# Designing an antibody Fv against nucleoid-associated protein A2V71_04020

The target, nucleoid-associated protein A2V71_04020: MFDKAKQLYGLQKKARAIQKELKETEVEAKAANGLVSVVFNGEQHIQEVLIDESLLKPENKRDLEKALQQCVAEAISRVQAIASEKMKAIAGDLNIPGM

The starting Fv, numbered sequentially along each chain: VH: QVQLVQSGAEVAKPGTSVKLSCKASGYTFGRYSIQWVKQRPGQGLEWIGTINLGDGDAGYAQKFQGKATLTADKSSKTVYMHLSSLASEDSAVYYCARVRVRHQGVSPYWGQGTSVTVSS VL: DIVMTQSHLSMSTSLGDPVSITCKASQDIRSHLAWYQQKPGQSPRRLIYSASIRDIGVPDRFTGSGAGTDFTFTISSVQAEDLAVYYCQQFYSSPLTFGGGTKLEIK

This is the structural model for those sequences.
Amino acid sequence: MFDKAKQLYGLQKKARAIQKELKETEVEAKAANGLVSVVFNGEQHIQEVLIDESLLKPENKRDLEKALQQCVAEAISRVQAIASEKMKAIAGDLNIPGM
Amino acid sequence: QVQLVQSGAEVAKPGTSVKLSCKASGYTFGRYSIQWVKQRPGQGLEWIGTINLGDGDAGYAQKFQGKATLTADKSSKTVYMHLSSLASEDSAVYYCARVRVRHQGVSPYWGQGTSVTVSS
Amino acid sequence: DIVMTQSHLSMSTSLGDPVSITCKASQDIRSHLAWYQQKPGQSPRRLIYSASIRDIGVPDRFTGSGAGTDFTFTISSVQAEDLAVYYCQQFYSSPLTFGGGTKLEIK
Repeated sequence: MFDKAKQLYGLQKKARAIQKELKETEVEAKAANGLVSVVFNGEQHIQEVLIDESLLKPENKRDLEKALQQCVAEAISRVQAIASEKMKAIAGDLNIPGM
Repeated sequence: QVQLVQSGAEVAKPGTSVKLSCKASGYTFGRYSIQWVKQRPGQGLEWIGTINLGDGDAGYAQKFQGKATLTADKSSKTVYMHLSSLASEDSAVYYCARVRVRHQGVSPYWGQGTSVTVSS
Repeated sequence: DIVMTQSHLSMSTSLGDPVSITCKASQDIRSHLAWYQQKPGQSPRRLIYSASIRDIGVPDRFTGSGAGTDFTFTISSVQAEDLAVYYCQQFYSSPLTFGGGTKLEIK
């Protein structure tokens, strides 16, 4: 098998492994003293939204909106950091400084 | 708020059986499994099995095949563990905990533990 | 079954010193490993998941590292409340086996 084809096959396997690791890694973020939570995976796909029923009243609309915004922002930030760390670990094996 | 509340302490005679419960409050059903863990006095944690809360599918460690049976009641949000043919080595604290096998990151919730004492 | 081995049953340390606890898997589990702390009379508490990610509210002095088969849990500066038994658990495949535990003691 030619060296170039062998390298491409190896890159495909590592890319699939990265994608699987990201999909299986999750982050939970909470706000409003735990009454609001969200879960994202490493691909930044939302997995769960939980809102305590005590917040499901018209007078809580603004607080709920702020809590959700904070949860989503925190979750995305944490997921991006974790994904970056996992990508760096695998990129070191692939030597991707110019990819 | 999510909580796992386990049934009270059991004292049982050798050769009998007990049924332990683990009731979930808050949002715990669907995408989660409940694992059961044994801990004898002064000993480490030992995995017994899991049950998927969505479909009731259960899996066991080989050591506990035939000893433990896991079932789930969706309407009451309760998981049960039946321990059969009790012997002195079954005396332990038993925990339930929410888990996801392939996905980590969701906050784990542990029950407070149920003490089982098998005495002659 | 995947065997999880913690080679030290106990470790002695001084307050303020670093300590590292190891866990070895009998096969490649990638990063599907959690670290638990258990104090006497209490349920286990998860500190680290995915080998290296701290749960929310876990102090920065607790870290985890490793992938594949060799994993390390480190407390950078041991405090009195850190005296406990520490367990690893793999989540790669059933049965979801635990390590034997490592008890942390003060000299």

Every structure and outcome here is a computed prediction, untested by experiment.

## Around target E24, E26 and E28

Q: Light-chain framework residue Y49 lies against target E26 and hydrogen-bonds to its backbone. How does the Y49G variant bind compared with the starting baseline?

A: It is predicted to bind more weakly. No reliable pose emerges, but glycine has neither ring nor hydroxyl, which probably explains the loss.

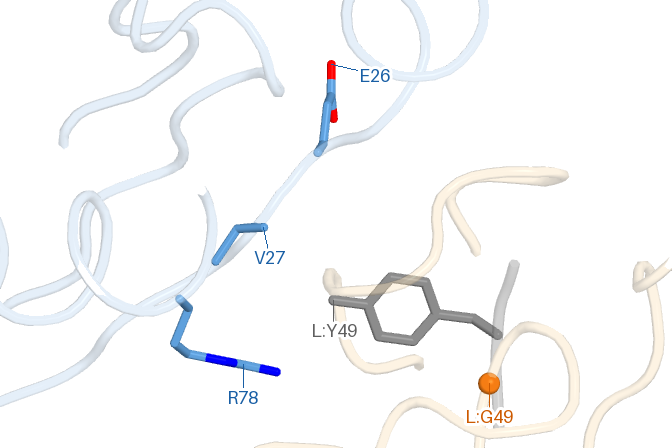
Light-chain Y49G, with the old residue gray, the new one orange and target E26, V27 and R78 blue. Each close-up shows one of several predicted models, with close polar atoms joined by dashes; some don't hold up in repeat predictions, and the text doesn't count them.

Q: Heavy-chain G105 grazes target E26 and E28, and heavy-chain V106 grazes E28 and V39. Light-chain R30 forms salt bridges with target E21 and E24, near the like-charged K20. Does heavy-chain G105V/V106Y with light-chain R30D strengthen or weaken the complex?

A: It weakens the modelled complex, leaving the pose uncertain. Added bulk may crowd CDR-H3, or aspartate may repel the glutamates.

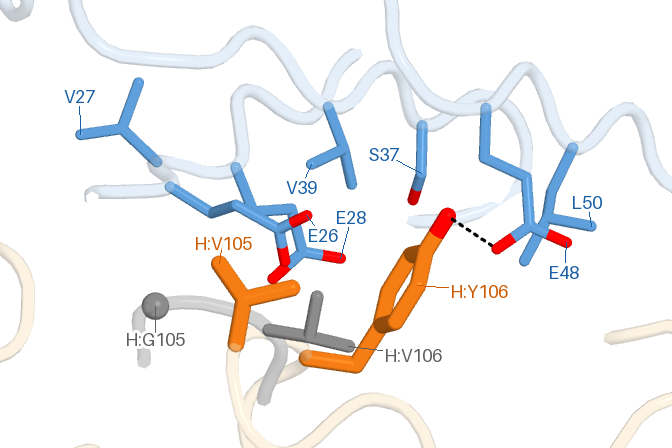
Heavy-chain G105V/V106Y near target E26, E28 and V39.

Q: Light-chain R30G alone removes the arginine that pairs with target E21 and E24. Is binding increased, decreased or unchanged?

A: Predicted binding is about unchanged, and the baseline stays. Glycine makes no lasting contact, so those salt bridges may be worth little, perhaps offset by repulsion from target K20.

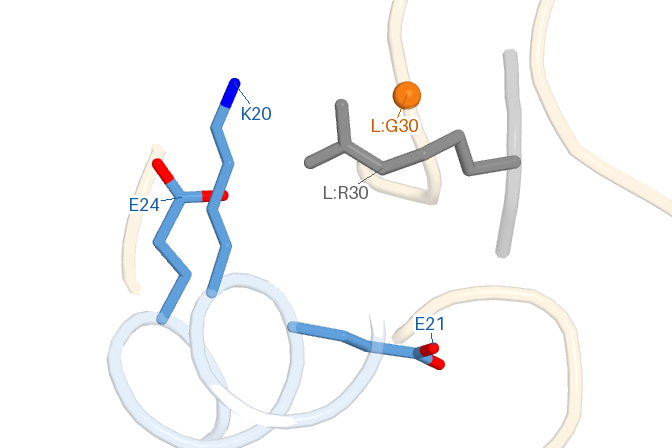
Light-chain R30G near target K20, E21 and E24.

Q: Heavy-chain V106 only brushes target E28 and V39. Is V106P an upgrade?

A: Yes, a large predicted upgrade, and it becomes the baseline. Proline settles against target V39, and light-chain I56 now meets target E28, A29 and K30, although heavy-chain H103 leaves E26. Proline's restricted backbone may hold CDR-H3 in a shape that fits the target's strands.

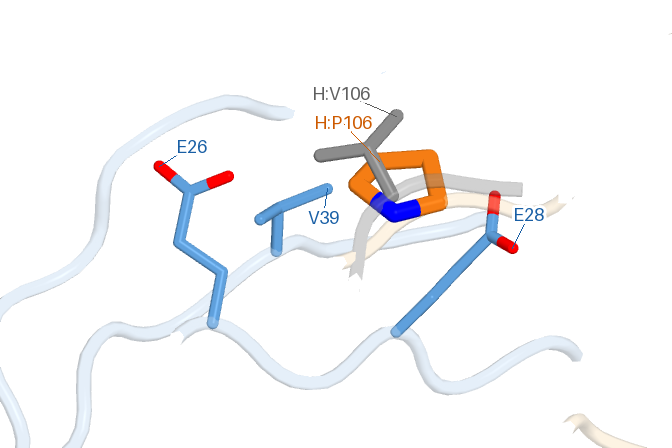
Heavy-chain V106P near target E26, E28 and V39.

## CDR-H1 and its neighboring loops

Q: Heavy-chain R31 now forms a salt bridge with target E26 and a hydrogen bond with Q47. How does the R31H variant compare with the baseline?

A: It is expected to bind about as well, and is not kept. Histidine finds no stable partner, but heavy-chain H103 returns to target E26, which may compensate.

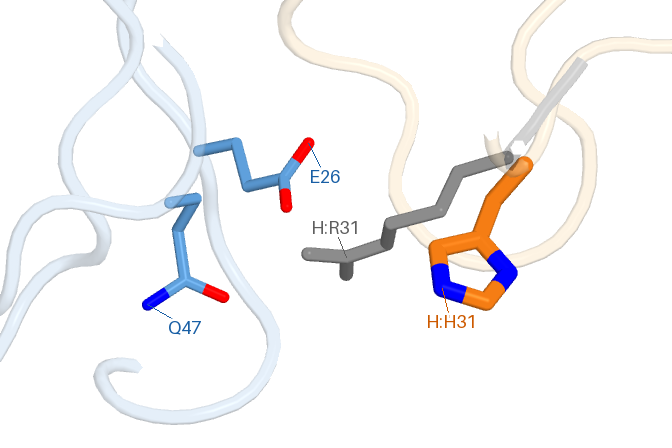
Heavy-chain R31H near target E26 and Q47.

Q: In the heavy chain, Y32 rests on and hydrogen-bonds to target E48, G105 grazes target E26, and S107 bonds through its backbone to target E28. Does Y32H/G105A/S107N strengthen or weaken the complex?

A: It is predicted to weaken it. H32 loses target E48, while A105 still grazes E26 and N107 bonds to E28. Heavy-chain R31, R100 and Y109 also lose their links to target Q47, E48 and K30, respectively. These losses apparently outweigh new contacts from heavy-chain Q104 to target E24 and heavy-chain P106 to target E26.

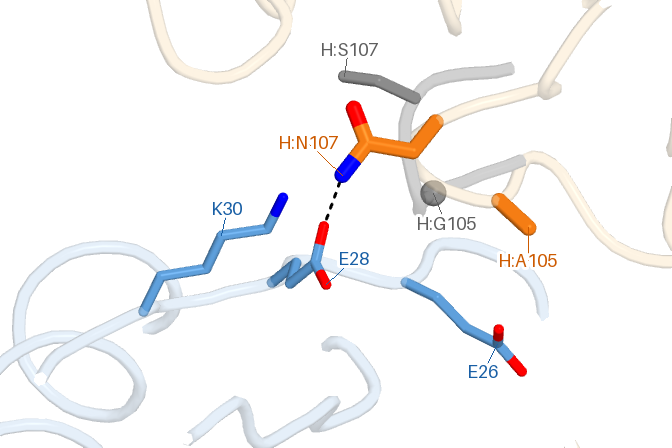
Heavy-chain G105A/S107N near target E26, E28 and K30.

Q: Heavy-chain R31Y replaces the arginine contacting target E26 and Q47 with an aromatic residue. Is binding increased, decreased or unchanged?

A: Predicted binding is decreased. As with histidine, position 31 loses its contacts and heavy-chain H103 regains target E26. This time, however, heavy-chain R100 loses its salt bridge to target E48, suggesting that the larger ring disturbs its neighbors.

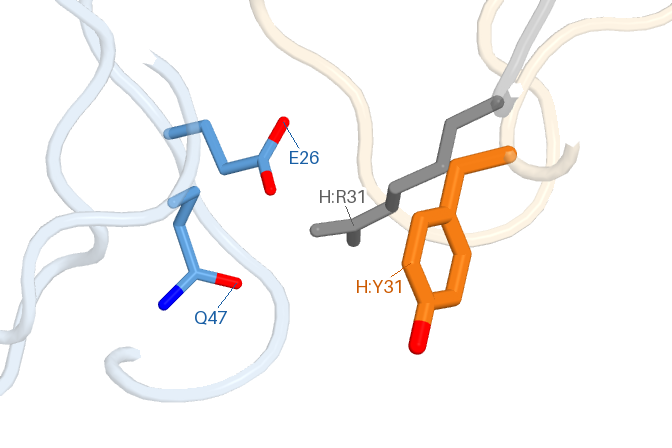
Heavy-chain R31Y near target E26 and Q47.

Q: Heavy-chain R31 contacts target E26 and Q47, heavy-chain R102 has no regular partner, and the light-chain R54 backbone bonds to target R78. Is heavy-chain R31H/R102S with light-chain R54T an upgrade?

A: Yes, a predicted upgrade, and all three swaps enter the baseline. H31 gives up its contacts, S102 brushes target E24 and E26, and T54 keeps the backbone bond. The contacts do not explain the gain. R31H alone is neutral, which points to the other swaps or the combination.

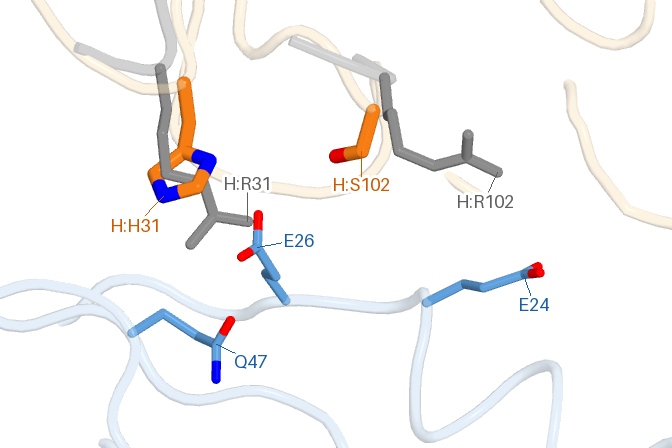
Heavy-chain R31H/R102S near target E24, E26 and Q47.

## CDR-L2 and the heavy-chain loops

Q: Heavy-chain Q104 bonds backbone to backbone with target E26, heavy-chain P106 sits on target E28 and V39, and light-chain I53 touches target I82. How does heavy-chain Q104I/P106N with light-chain I53W compare with the baseline?

A: It is predicted to bind far more weakly, with no dependable pose. Losing proline may loosen the loop, or tryptophan may crowd the target helix, but this step isolates no swap.

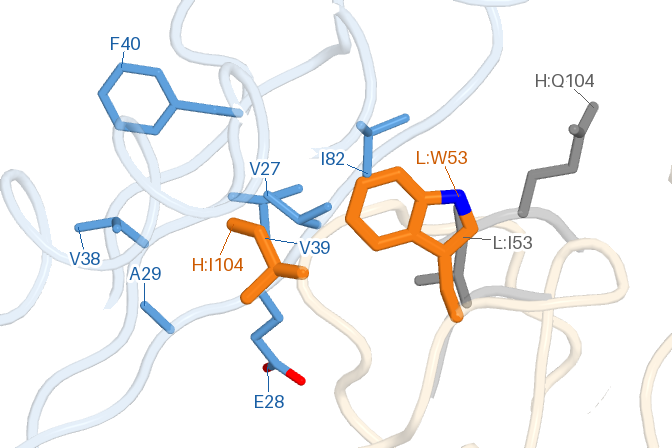
Heavy-chain Q104I and light-chain I53W, laid onto the earlier design's pose, with target V27, E28, V39 and I82.

Q: Heavy-chain Y27 lies against target E48 and L50, heavy-chain Y32 touches and hydrogen-bonds to E48, and light-chain I53 meets target I82. Does heavy-chain Y27F/Y32F with light-chain I53W strengthen or weaken the complex?

A: It greatly weakens the modelled complex, and the pose is unresolved. Phenylalanine lacks the hydroxyl that bonds to E48. I53W, shared with the previous step, is also a suspect.

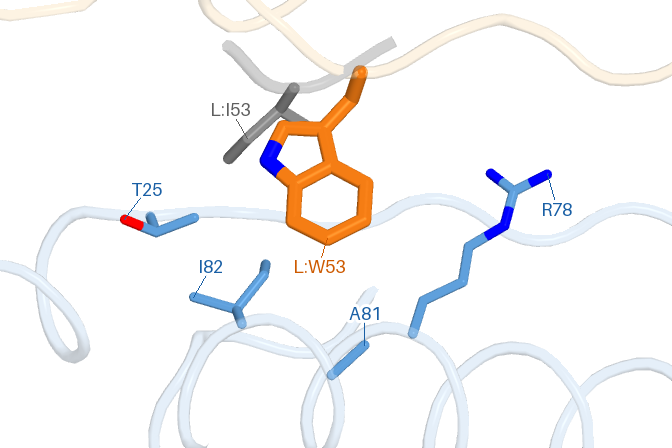
Light-chain I53W near target T25, R78, A81 and I82.

Q: Heavy-chain G105 only skims target E26. With G105R, is binding increased, decreased or unchanged?

A: Predicted binding is sharply decreased, despite the acidic surroundings. Without a trustworthy pose the cause is uncertain, but the loop may need glycine's small size or backbone freedom more than a complementary charge.

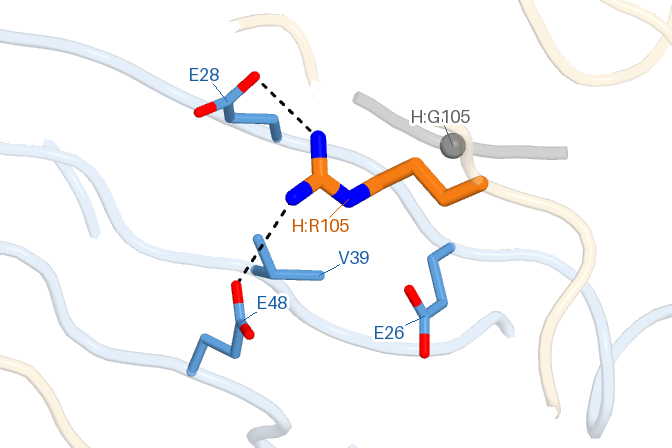
Heavy-chain G105R near target E26, E28, V39 and E48.

Q: Heavy-chain Y27 touches target E48 and L50, light-chain Y49 bonds to the target E26 backbone, and light-chain I56 covers target E28, A29 and K30. Is heavy-chain Y27F with light-chain Y49D/I56L an upgrade?

A: No, a large predicted downgrade, with no convincing pose. Aspartate is probably too short to keep tyrosine's bond, and it adds negative charge near glutamates. The two conservative swaps may also contribute.

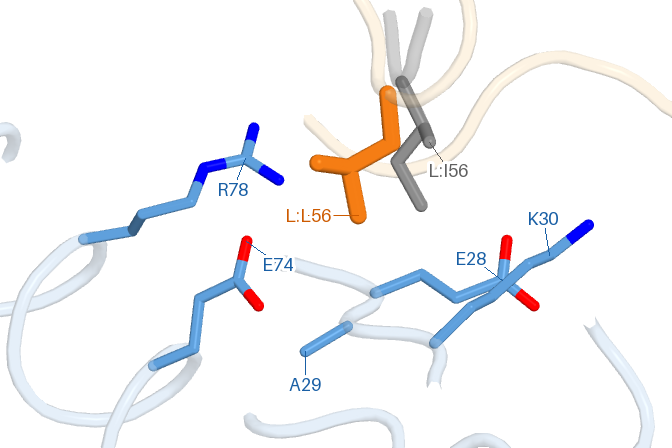
Light-chain I56L near target E28, A29 and K30.

Q: Heavy-chain Y109 hydrogen-bonds to target K30, light-chain I53 rests on target I82, and light-chain I56 spans target E28 to K30. How does heavy-chain Y109H with light-chain I53F/I56G compare with the baseline?

A: It is expected to bind more weakly. F53 still meets target I82, but H109 and G56 lose their partners. A looser hold on the strand carrying K30 is the likely cost.

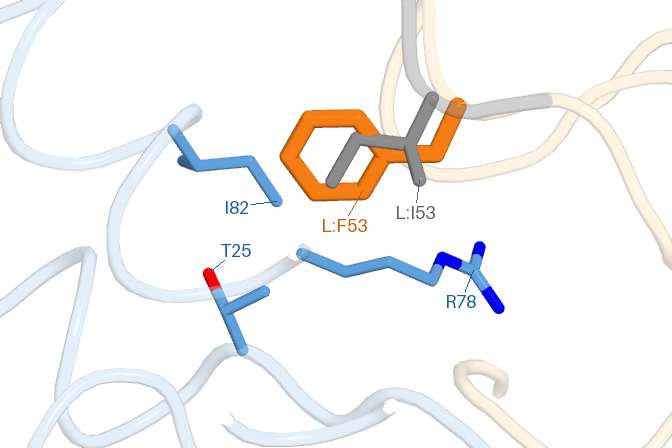
Light-chain I53F near target T25, R78 and I82.

## CDR-H3 and the light-chain rim

Q: Heavy-chain P106 sits on target E28 and V39, light-chain R30 lies near target K20, and light-chain S94 makes no lasting contact. Does heavy-chain P106V with light-chain R30G/S94D strengthen or weaken the complex?

A: It weakens the predicted complex. V106 still reaches target V39 but no longer rests on E28, and neither light-chain replacement engages the target. Undoing the proline swap is the likeliest cause, given the earlier single swaps at 106 and 30, though S94D is never tested alone.

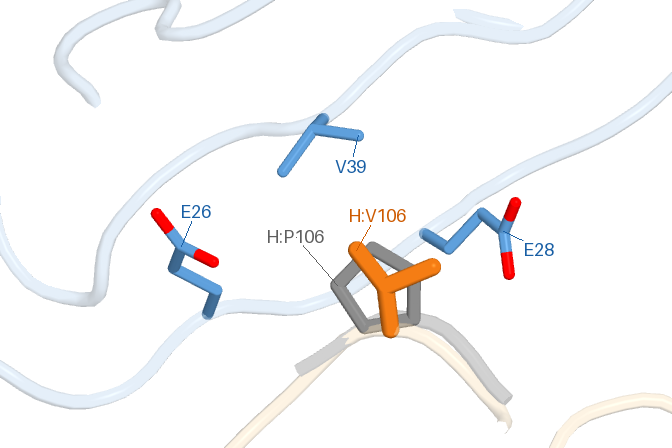
Heavy-chain P106V near target E26, E28 and V39.

Q: Heavy-chain Q104 holds target E26 backbone to backbone. With Q104T, is binding increased, decreased or unchanged?

A: Predicted binding is increased, and the swap is kept. Threonine nestles against target T25 and E26 and hydrogen-bonds to the E26 backbone. Heavy-chain R100 gains contact with target V39, while heavy-chain Y32 retains only its hydrogen bond to E48. A short, branched side chain with a hydroxyl seems to suit this close approach.

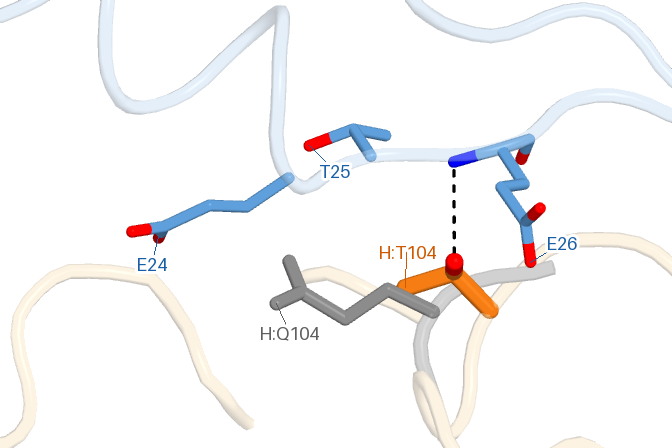
Heavy-chain Q104T near target E24, T25 and E26.

## The whole interface

The best design carries heavy-chain R31H/R102S/Q104T/V106P and light-chain R54T. It has a confidently modelled interface and is predicted to bind far better than the start.

Its sequence: VH: QVQLVQSGAEVAKPGTSVKLSCKASGYTFGHYSIQWVKQRPGQGLEWIGTINLGDGDAGYAQKFQGKATLTADKSSKTVYMHLSSLASEDSAVYYCARVRVSHTGPSPYWGQGTSVTVSS VL: DIVMTQSHLSMSTSLGDPVSITCKASQDIRSHLAWYQQKPGQSPRRLIYSASITDIGVPDRFTGSGAGTDFTFTISSVQAEDLAVYYCQQFYSSPLTFGGGTKLEIK

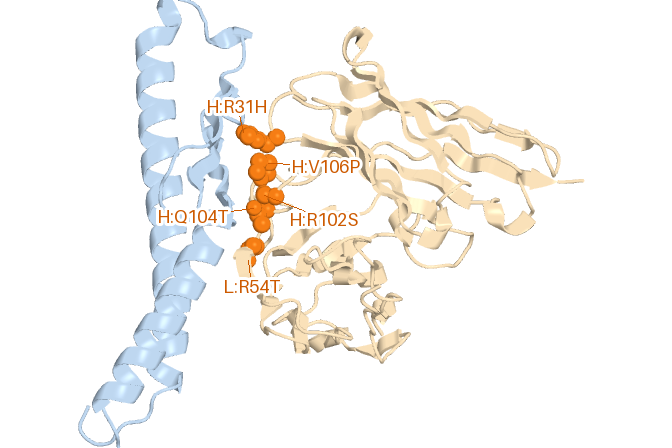
The final complex, with the target pale blue, the binder pale orange and the changed side chains as orange spheres.

The predictions favor compact CDR-H3 residues against target T25, E26, E28 and V39. Single swaps support threonine at heavy-chain 104, glycine at 105 and proline at 106. Around them, heavy-chain R100 pairs with target E26 and E48, and the glutamates accept hydrogen bonds from heavy-chain S102, Y27 and Y32.

In the light chain, the predictions favor tyrosine at 49, reaching the target E26 backbone. Hydrophobic I53 against target I82 and I56 along target E28 to K30 also look worth keeping, though that evidence comes from combined swaps.

They disfavor arginine at heavy-chain 105, tyrosine at heavy-chain 31 and glycine at light-chain 49, and cast doubt on tryptophan at light-chain 53. Although the site is acidic, several binder arginines appear dispensable, so close fit and hydrogen bonding seem to count for more than extra positive charge.